Edits to an antibody Fv against conjugal transfer protein TraR from Pseudoalteromonas

Target, TraR (possibly a single domain of it): MHHQKILNDEIAQVKLHILTMLSQSAYPAHQHLIKILNSTANNEWLDCAAQKLGPEYALLINRMTKLEAAVSQIEIGQYGYCCDCEEKISAKLLEQDPAIQRCTKCAS

Starting Fv, numbered sequentially along each chain: VH: QVQLQQSGAELVKPGASVKISCKASGVDLINKGINWVKQRPGKGLEWIGQIVIYNGMTNYNGKFKGKATLTADKSSSTAYMQLSSLSSEDSAVYFCARMPAKYSDDQRGYWGQGTSVTVSS VL: DIQMTQTTSSLSASLGDRVTISCRASQDIEGYLNWYQQKPDGTVKLLIYYASSLHSGVPSRFSGSGSGTDYSLTISNLEQEDIATYFCQQYGSRVWTFGGGTKLEIK

Backbone model:
Amino acid sequence: MHHQKILNDEIAQVKLHILTMLSQSAYPAHQHLIKILNSTANNEWLDCAAQKLGPEYALLINRMTKLEAAVSQIEIGQYGYCCDCEEKISAKLLEQDPAIQRCTKCAS
Amino acid sequence: QVQLQQSGAELVKPGASVKISCKASGVDLINKGINWVKQRPGKGLEWIGQIVIYNGMTNYNGKFKGKATLTADKSSSTAYMQLSSLSSEDSAVYFCARMPAKYSDDQRGYWGQGTSVTVSS
Amino acid sequence: DIQMTQTTSSLSASLGDRVTISCRASQDIEGYLNWYQQKPDGTVKLLIYYASSLHSGVPSRFSGSGSGTDYSLTISNLEQEDIATYFCQQYGSRVWTFGGGTKLEIK
């Protein structure tokens, strides 16, 4: 299972989705935000986007947050463990949502 | 060249604290786990914990909770380990290292040169 | 926590020999096992990752094998530079652990 590649691919897709929505906006401020985001370092991108983007982007920002947390969890051996009870999250749940943070029991 | 450059040797008194550094250079390690490992003379290696410099996310060996505190400064690509309430059992060489992680698409490892900490009255 | 056992703490061999160092996990680690070499000067490097994958720049006389709970490192055609202590380390669980090490000496 190549979880980090799956996570990184979805990160790229969500970034592209945000930038595409901005490019289709009629507001000149959104065209300026594209320039800002394109010049922002990868390790600051999400914080910058979350600070500057309006509520219509909230679902995409929330998804980015979970994806970046999951990548960090891989690097410190915490990926695939529930953040509340620390038990393994099932392989089926991880296949359905590779950025899942909680097992079925703790999610209810 | 990838380097994990650690701060120099420390001679400290019992009860004090010490903070040692690990600066990453030569490749972008800011989003990778930096591990800390203890080795007392003639002993094996003990894994203390790890940190991601990018966001400060940590994972500790429970044996070292309360003894070791891991922090990071992403602007300087530097990880830190503070050891508190030092006793003779804390006298050791401490390494920082990037070590392979499960599910990571980068399985390369790099070790710092080690930092000797001597706790002496 | 997963305990890692290297039952042989020291080993003597001759130049040119083939040696095998064993490592056992207290539970299945699914091949998530590294081998490290620590030279007498204290420097440490990764030899093998994921049980059998040779790390870049490591001589091919080093090889790793095993699965489940039982793993081994084999050094063929032993050379003077192979004087070192060898550690296994599991990363198949949330808390990472090392074996106690096997010190290799050359007669």

All structures and effects described here are predicted, and none rests on a binding measurement.

Variant 1. Heavy-chain p.Ser104Val is predicted to make the Fv bind the target less well. In the starting design, this CDR-H3 serine hydrogen-bonds to target Gln4 and Glu75. Valine has no hydroxyl to offer either partner, which may explain the result, although the variant cannot be placed on the target reliably enough to describe its contacts.

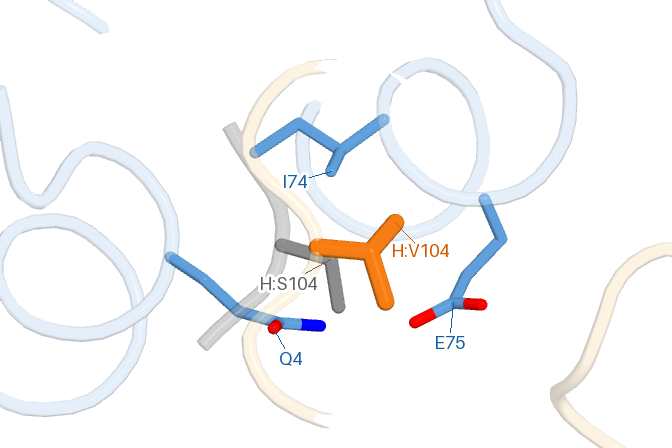
Heavy-chain p.Ser104Val with target Gln4, Ile74 and Glu75; in the close-ups, the old side chain is gray, the new one orange and the target's residues blue. These views use one predicted model apiece and draw its polar contacts as dashes; the text follows the consensus of the predictions, so the two can differ.

Variant 2. With heavy-chain p.Asn55Glu, the starting design is predicted to remain the better binder by a wide margin. Asn55, in CDR-H2, hydrogen-bonds to target Ser72, whereas the glutamate variant yields no dependable model of the complex. A longer, negatively charged side chain plausibly fits poorly against a helix that also carries target Glu68.

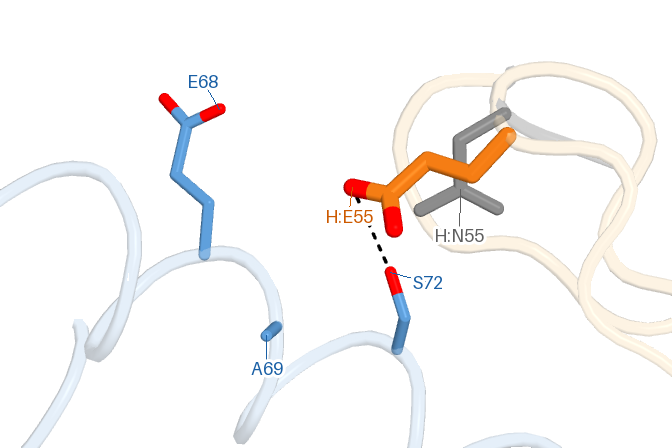
Heavy-chain p.Asn55Glu with target Glu68, Ala69 and Ser72.

Variant 3. When heavy-chain p.Asn31Arg and p.Val52Ile are introduced, predicted affinity rises. In CDR-H1, Asn31 only grazes target Glu75, while arginine lies against target Asn43 and forms a salt bridge with Glu68. In CDR-H2, isoleucine turns the faint contacts of Val52 with target Ser72 and Ile76 into packing. Heavy-chain Lys32 gains a salt bridge to target Glu75, and heavy-chain Gln50 a hydrogen bond to its backbone. Heavy-chain Gly33 loses its backbone bond to Glu75, and heavy-chain Met57 its contact with target Ala69. Charge pairing and fuller packing could each contribute, and both edits are carried forward.

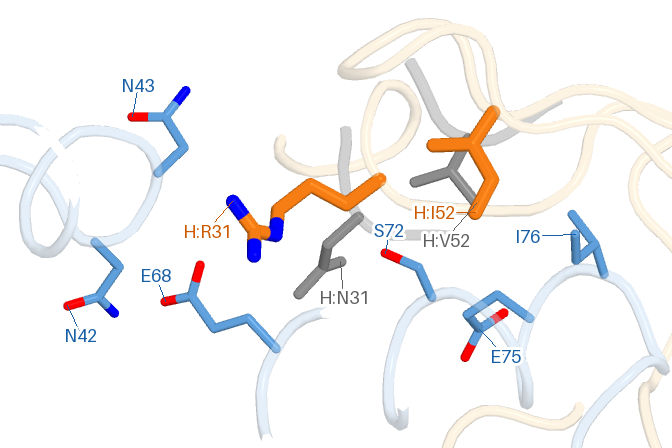
Heavy-chain p.Asn31Arg and p.Val52Ile with target Asn42, Asn43, Glu68, Ser72, Glu75 and Ile76.

Variant 4. The Fv with heavy-chain p.Tyr54Asn and p.Tyr103Phe roughly matches the best design so far in predicted binding. Tyr54, in CDR-H2, packs against target Asn43 and hydrogen-bonds to its backbone, but the smaller asparagine hardly reaches it. The salt bridge from heavy-chain Lys32 to target Glu75 also goes. In CDR-H3, phenylalanine retains the packing of Tyr103 against target His3, Ile74 and Tyr79, suggesting that the ring makes these contacts without needing the hydroxyl. Neither edit is kept.

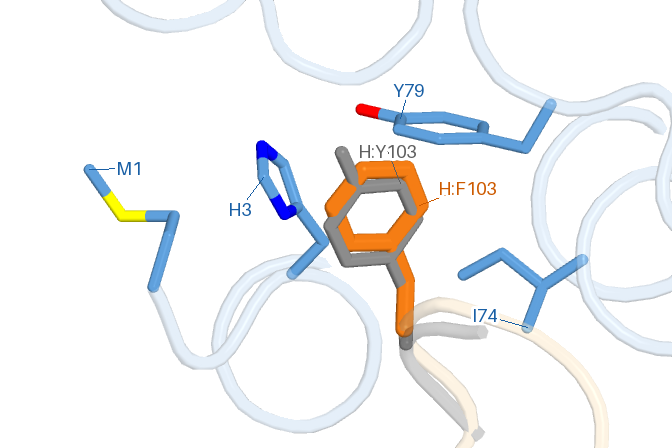
Heavy-chain p.Tyr103Phe with target Met1, His3, Ile74 and Tyr79.

Variant 5. Heavy-chain p.Ile51Asp with light-chain p.Gly92Thr is likely to leave binding about the same. Position 51, in CDR-H2, has no persistent target contact with either side chain. Gly92, in CDR-L3, brushes target Tyr81, and threonine makes no lasting contact. Elsewhere, heavy-chain Arg31 trades packing on target Asn43 for a hydrogen bond, and heavy-chain Tyr54 gives up its bond to the Asn43 backbone while engaging target Glu68. Both edited positions appear peripheral to the interface, and the edits are dropped.

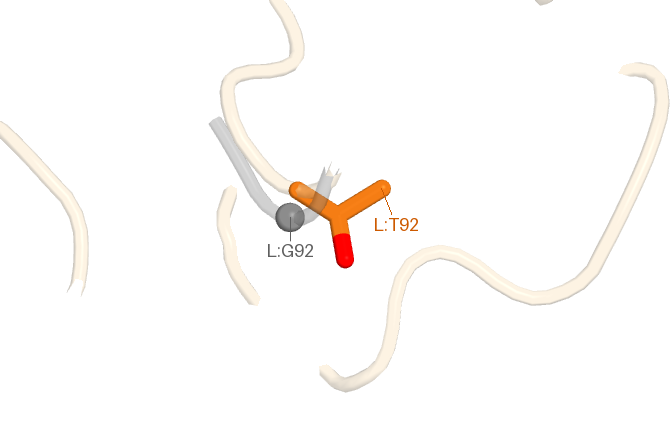
Light-chain p.Gly92Thr, with no target residue near enough to be drawn.

Variant 6. For heavy-chain p.Asn55Lys with p.Tyr103His, the prediction is a large setback. Asn55 ordinarily bonds to target Ser72, and Tyr103 rests against target His3, Ile74 and Tyr79, but the variant has no trustworthy binding arrangement. Lysine may be too long for the first site, or histidine too small and polar for the second; their effects cannot be separated.

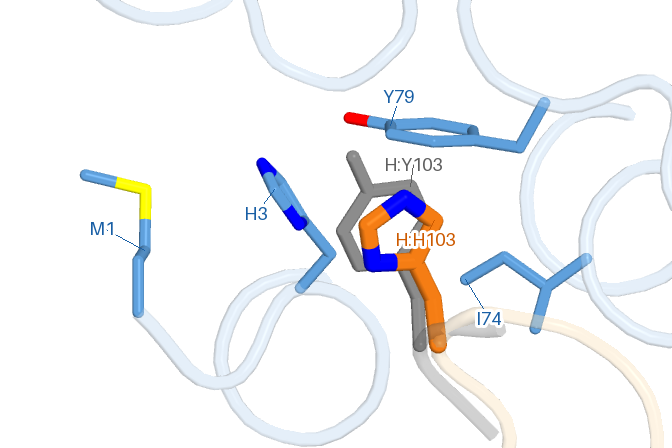
Heavy-chain p.Tyr103His with target Met1, His3, Ile74 and Tyr79.

Variant 7. Heavy-chain p.Gly33Leu is predicted to make the Fv bind much worse. This CDR-H1 glycine lightly contacts target Glu75 and Ile76, and with leucine the position of the Fv on the target becomes uncertain. A reasonable inference is that the loop passes too close to the target to leave room for a bulky side chain.

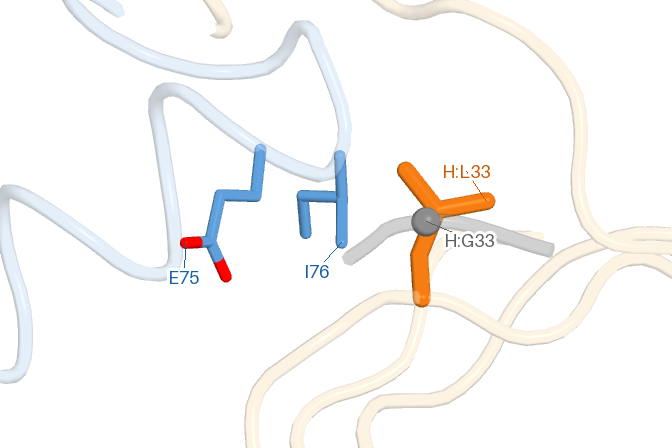
Heavy-chain p.Gly33Leu with target Glu75 and Ile76.

Variant 8. If heavy-chain p.Arg31Lys and p.Gly33Ala are made, the best design so far is expected to remain the stronger binder. Lysine preserves the packing on target Asn43 and the salt bridge to Glu68, and alanine packs against target Ile76 where glycine only skims it. However, heavy-chain Gln50 loses its bond to the target Glu75 backbone, and heavy-chain Met57 leaves target Gln73. Crowding at position 33 would agree with variant 7, but the lysine may share responsibility.

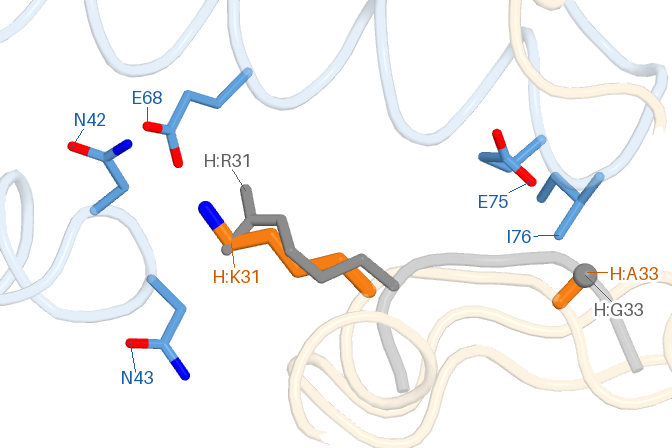
Heavy-chain p.Arg31Lys and p.Gly33Ala with target Asn42, Asn43, Glu68, Glu75 and Ile76.

Variant 9. When heavy-chain p.Met57Gln is introduced, predicted affinity falls. Met57, in CDR-H2, lies along the target helix against Ser72, Gln73 and Ile76. Glutamine makes only glancing contact with them, and the bond from heavy-chain Gln50 to the target Glu75 backbone is lost. The side chains are similar in length, so the nonpolar character of methionine is probably what suits this surface.

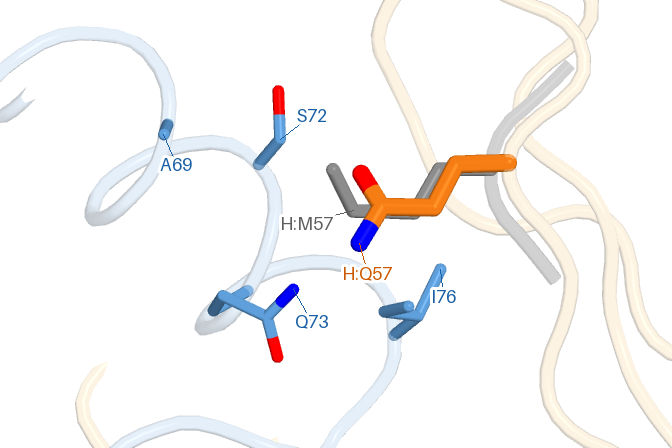
Heavy-chain p.Met57Gln with target Ala69, Ser72, Gln73 and Ile76.

Variant 10. The Fv with heavy-chain p.Lys32Arg and p.Asp105Ser is predicted to underperform the best design so far. Arginine keeps the salt bridge from CDR-H1 to target Glu75. In CDR-H3, serine keeps the packing and backbone hydrogen bond of Asp105 with target Gln4, but lacks its hydrogen bond to target Asn8. That loss may contribute, as may the bulkier arginine, and neither edit is tested alone.

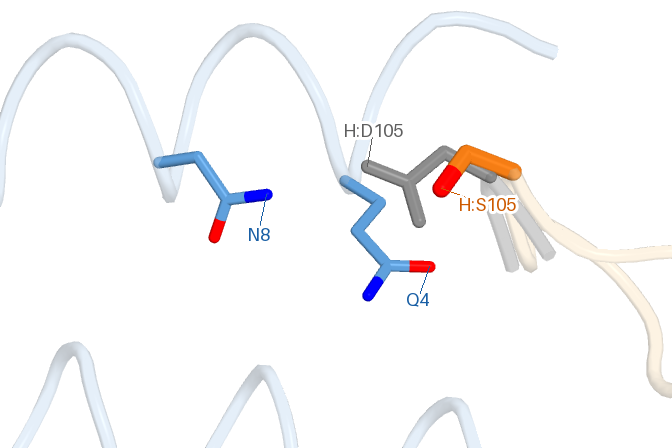
Heavy-chain p.Asp105Ser with target Gln4 and Asn8.

Variant 11. Light-chain p.Ser93Val is likely to be neutral for binding. Serine and valine at this CDR-L3 position both make only marginal contact with target Tyr81, so the added nonpolar surface apparently finds little to pack against. The edit is not kept.

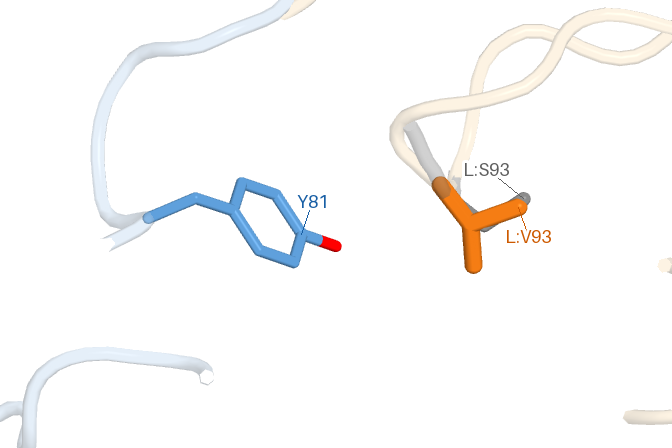
Light-chain p.Ser93Val with target Tyr81.

Variant 12. For heavy-chain p.Ile52Met, the prediction is essentially no change in binding. Isoleucine packs against target Ser72 and Ile76, and methionine against Ser72 and Glu75. The hydrogen bond of heavy-chain Gln50 moves from the target Glu75 backbone to that of Ile76. Heavy-chain Gly33 gains a backbone-to-backbone bond with Glu75, and heavy-chain Lys65 a salt bridge with target Glu86. The site seems to accept different nonpolar shapes, and the added contacts bring no evident benefit. Ile52 stays.

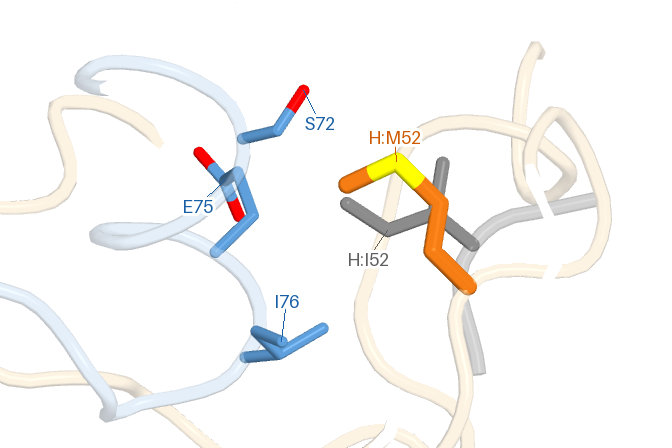
Heavy-chain p.Ile52Met with target Ser72, Glu75 and Ile76.

Variant 13. Heavy-chain p.Gln50Asn is predicted to make the Fv bind much better. Gln50, in CDR-H2, packs against target Ile76 and hydrogen-bonds to the Glu75 backbone. Asparagine, shorter by a methylene, keeps the packing and bonds to the Ile76 backbone instead. Heavy-chain Tyr54 gains a hydrogen bond to target Asp47, and heavy-chain Met57 regains target Ala69. Because glutamine reaches the Ile76 backbone in variant 12 without benefit, the new partner alone is an unlikely explanation; the shorter amide may let the whole loop sit better against the helix. This edit is carried forward.

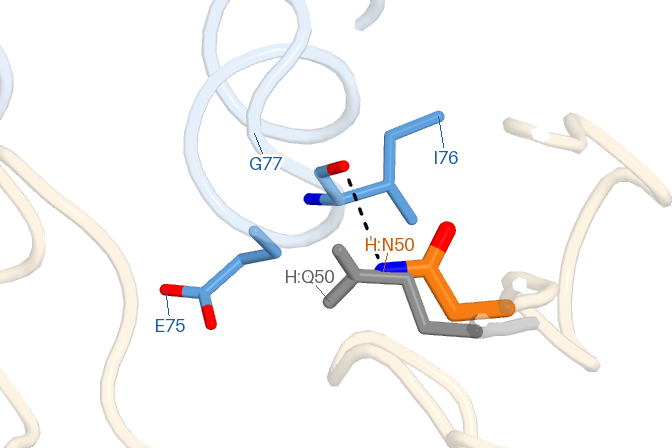
Heavy-chain p.Gln50Asn with target Glu75, Ile76 and Gly77.

Variant 14. With heavy-chain p.Asp105Arg and light-chain p.Gly92Lys, the best design so far is expected to be roughly matched as a binder. Arg105 packs against target Gln4 and bonds to it through its own backbone, just as Asp105 does, which may explain why charge reversal is tolerated. The aspartate's bond to target Asn8 is already absent from the design being edited. Lys92, like glycine, scarcely meets target Tyr81. Neither edit is retained.

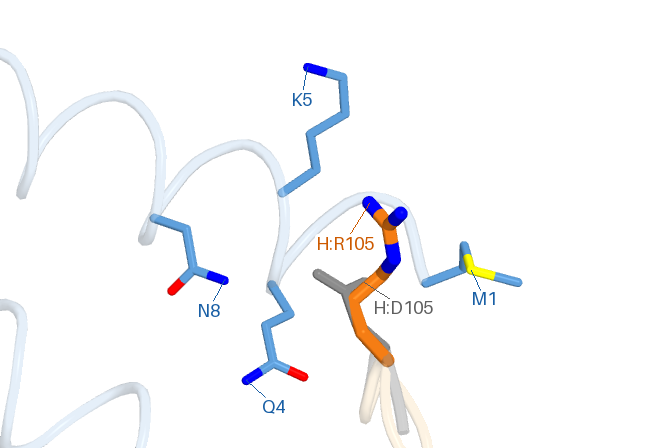
Heavy-chain p.Asp105Arg with target Met1, Gln4, Lys5 and Asn8.

Variant 15. When heavy-chain p.Lys102Asn is introduced, predicted affinity falls sharply. Both side chains at this CDR-H3 position only graze target Ile74. Heavy-chain Tyr54 loses its bond to target Asp47, while heavy-chain Arg31 gains one to the target Asn42 backbone. These contacts do not explain so large an effect. The lysine might support the loop's shape or supply positive charge toward an acidic face.

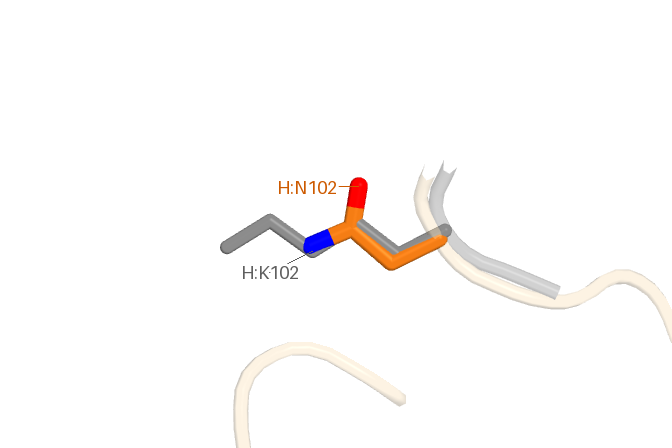
Heavy-chain p.Lys102Asn, with no target residue within drawing range.

Variant 16. The Fv with heavy-chain p.Asn55His and p.Ala101Arg is predicted to fall far short of the best design so far. Histidine retains the hydrogen bond to target Ser72. In CDR-H3, arginine keeps the packing of Ala101 on target Glu75 and adds a salt bridge, and light-chain Arg94 gains a bond to target Gln78. However, heavy-chain Ser104 loses its bond to Glu75, and heavy-chain Met57 comes away from target Ala69 and Gln73. Either larger side chain, or both, may displace neighbors at a cost that the salt bridge does not repay.

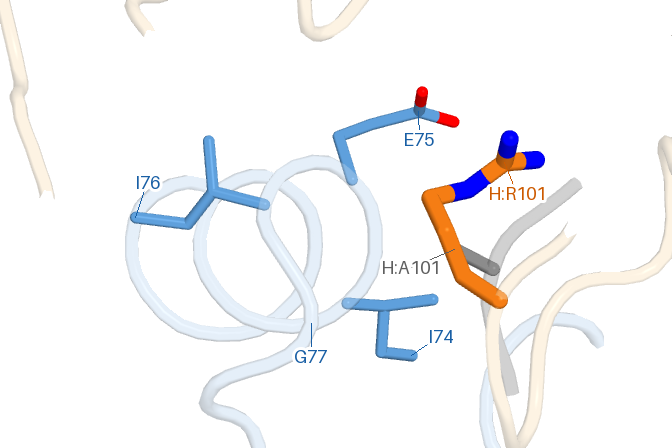
Heavy-chain p.Ala101Arg with target Ile74, Glu75, Ile76 and Gly77.

Variant 17. Heavy-chain p.Ile52Val with p.Ala101Pro is likely to improve binding. Position 52 returns to its starting valine and packs against target Ser72, where the isoleucine now packs against Ile76. Proline extends the contact of Ala101 with target Glu75 to include Ile74. Heavy-chain Arg31 exchanges its packing and backbone contact at target Asn43 for hydrogen bonds to the Asn43 side chain and the Asn42 backbone. Heavy-chain Lys32 gains packing on Glu75, and heavy-chain Tyr54 loses target Asp47. Proline may add compact packing and stiffen CDR-H3, but its effect is not isolated from that of valine. Both edits are kept.

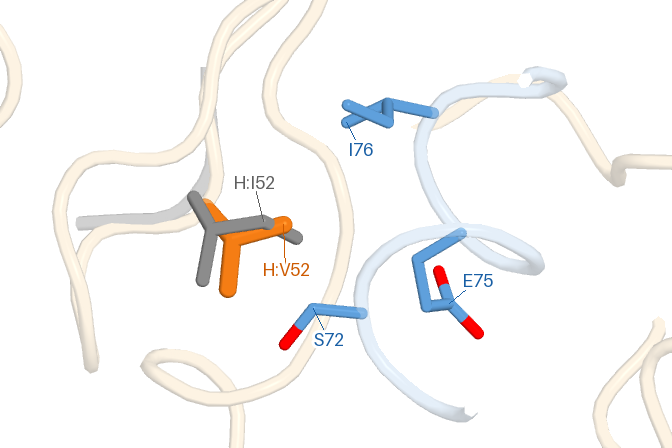
Heavy-chain p.Ile52Val with target Ser72, Glu75 and Ile76.

Variant 17 is the best design overall. It differs from the start by heavy-chain p.Asn31Arg, p.Gln50Asn and p.Ala101Pro, and is predicted to bind far better, with a confidently modelled interface.

Final Fv: VH: QVQLQQSGAELVKPGASVKISCKASGVDLIRKGINWVKQRPGKGLEWIGNIVIYNGMTNYNGKFKGKATLTADKSSSTAYMQLSSLSSEDSAVYFCARMPPKYSDDQRGYWGQGTSVTVSS VL: DIQMTQTTSSLSASLGDRVTISCRASQDIEGYLNWYQQKPDGTVKLLIYYASSLHSGVPSRFSGSGSGTDYSLTISNLEQEDIATYFCQQYGSRVWTFGGGTKLEIK

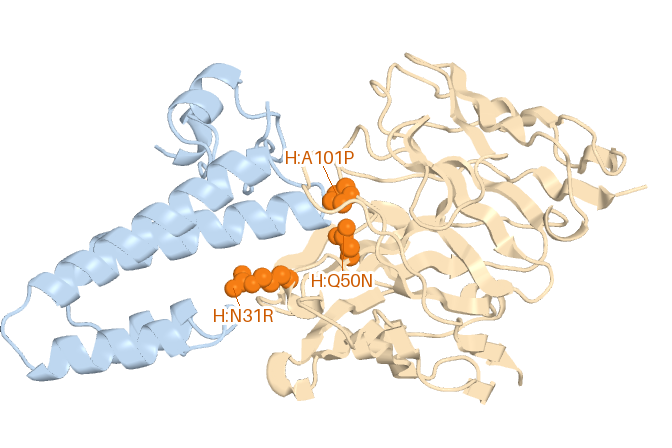
The whole final complex, with the target pale blue, the binder pale orange and the side chains that differ from the start as orange spheres.

The predictions favor a binder that fits closely around the target helix from Glu68 to Ile76, mainly through the heavy chain. Target Glu75 is the polar center, met by a salt bridge from heavy-chain Arg98 and hydrogen bonds from heavy-chain Ser104 and the Gly33 backbone. Along the helix, the favored heavy-chain residues are a positive arginine at 31 for target Glu68, short amides at 50 and 55 for the target Ile76 backbone and Ser72, and nonpolar side chains at 52 and 57. In CDR-H3, they are a compact residue at 101, lysine at 102 and an aromatic ring at 103 against target His3, Ile74 and Tyr79. Heavy-chain Thr58 and Asn59 engage target Gln78, and light-chain Arg94 pairs with target Glu86, although no variant tests these residues.

The predictions disfavor bulk at heavy-chain 33, glutamate at 55, glutamine at 57, asparagine at 102 and valine at 104. Lysine or histidine at heavy-chain 55 and arginine at 101 also warrant caution, though each appears only alongside another edit. The substitutions tried at light-chain 92 and 93 offer little. Overall, the modelled interface favors side chains sized to their space, and an extra contact appears to be of little use if it disturbs those around it.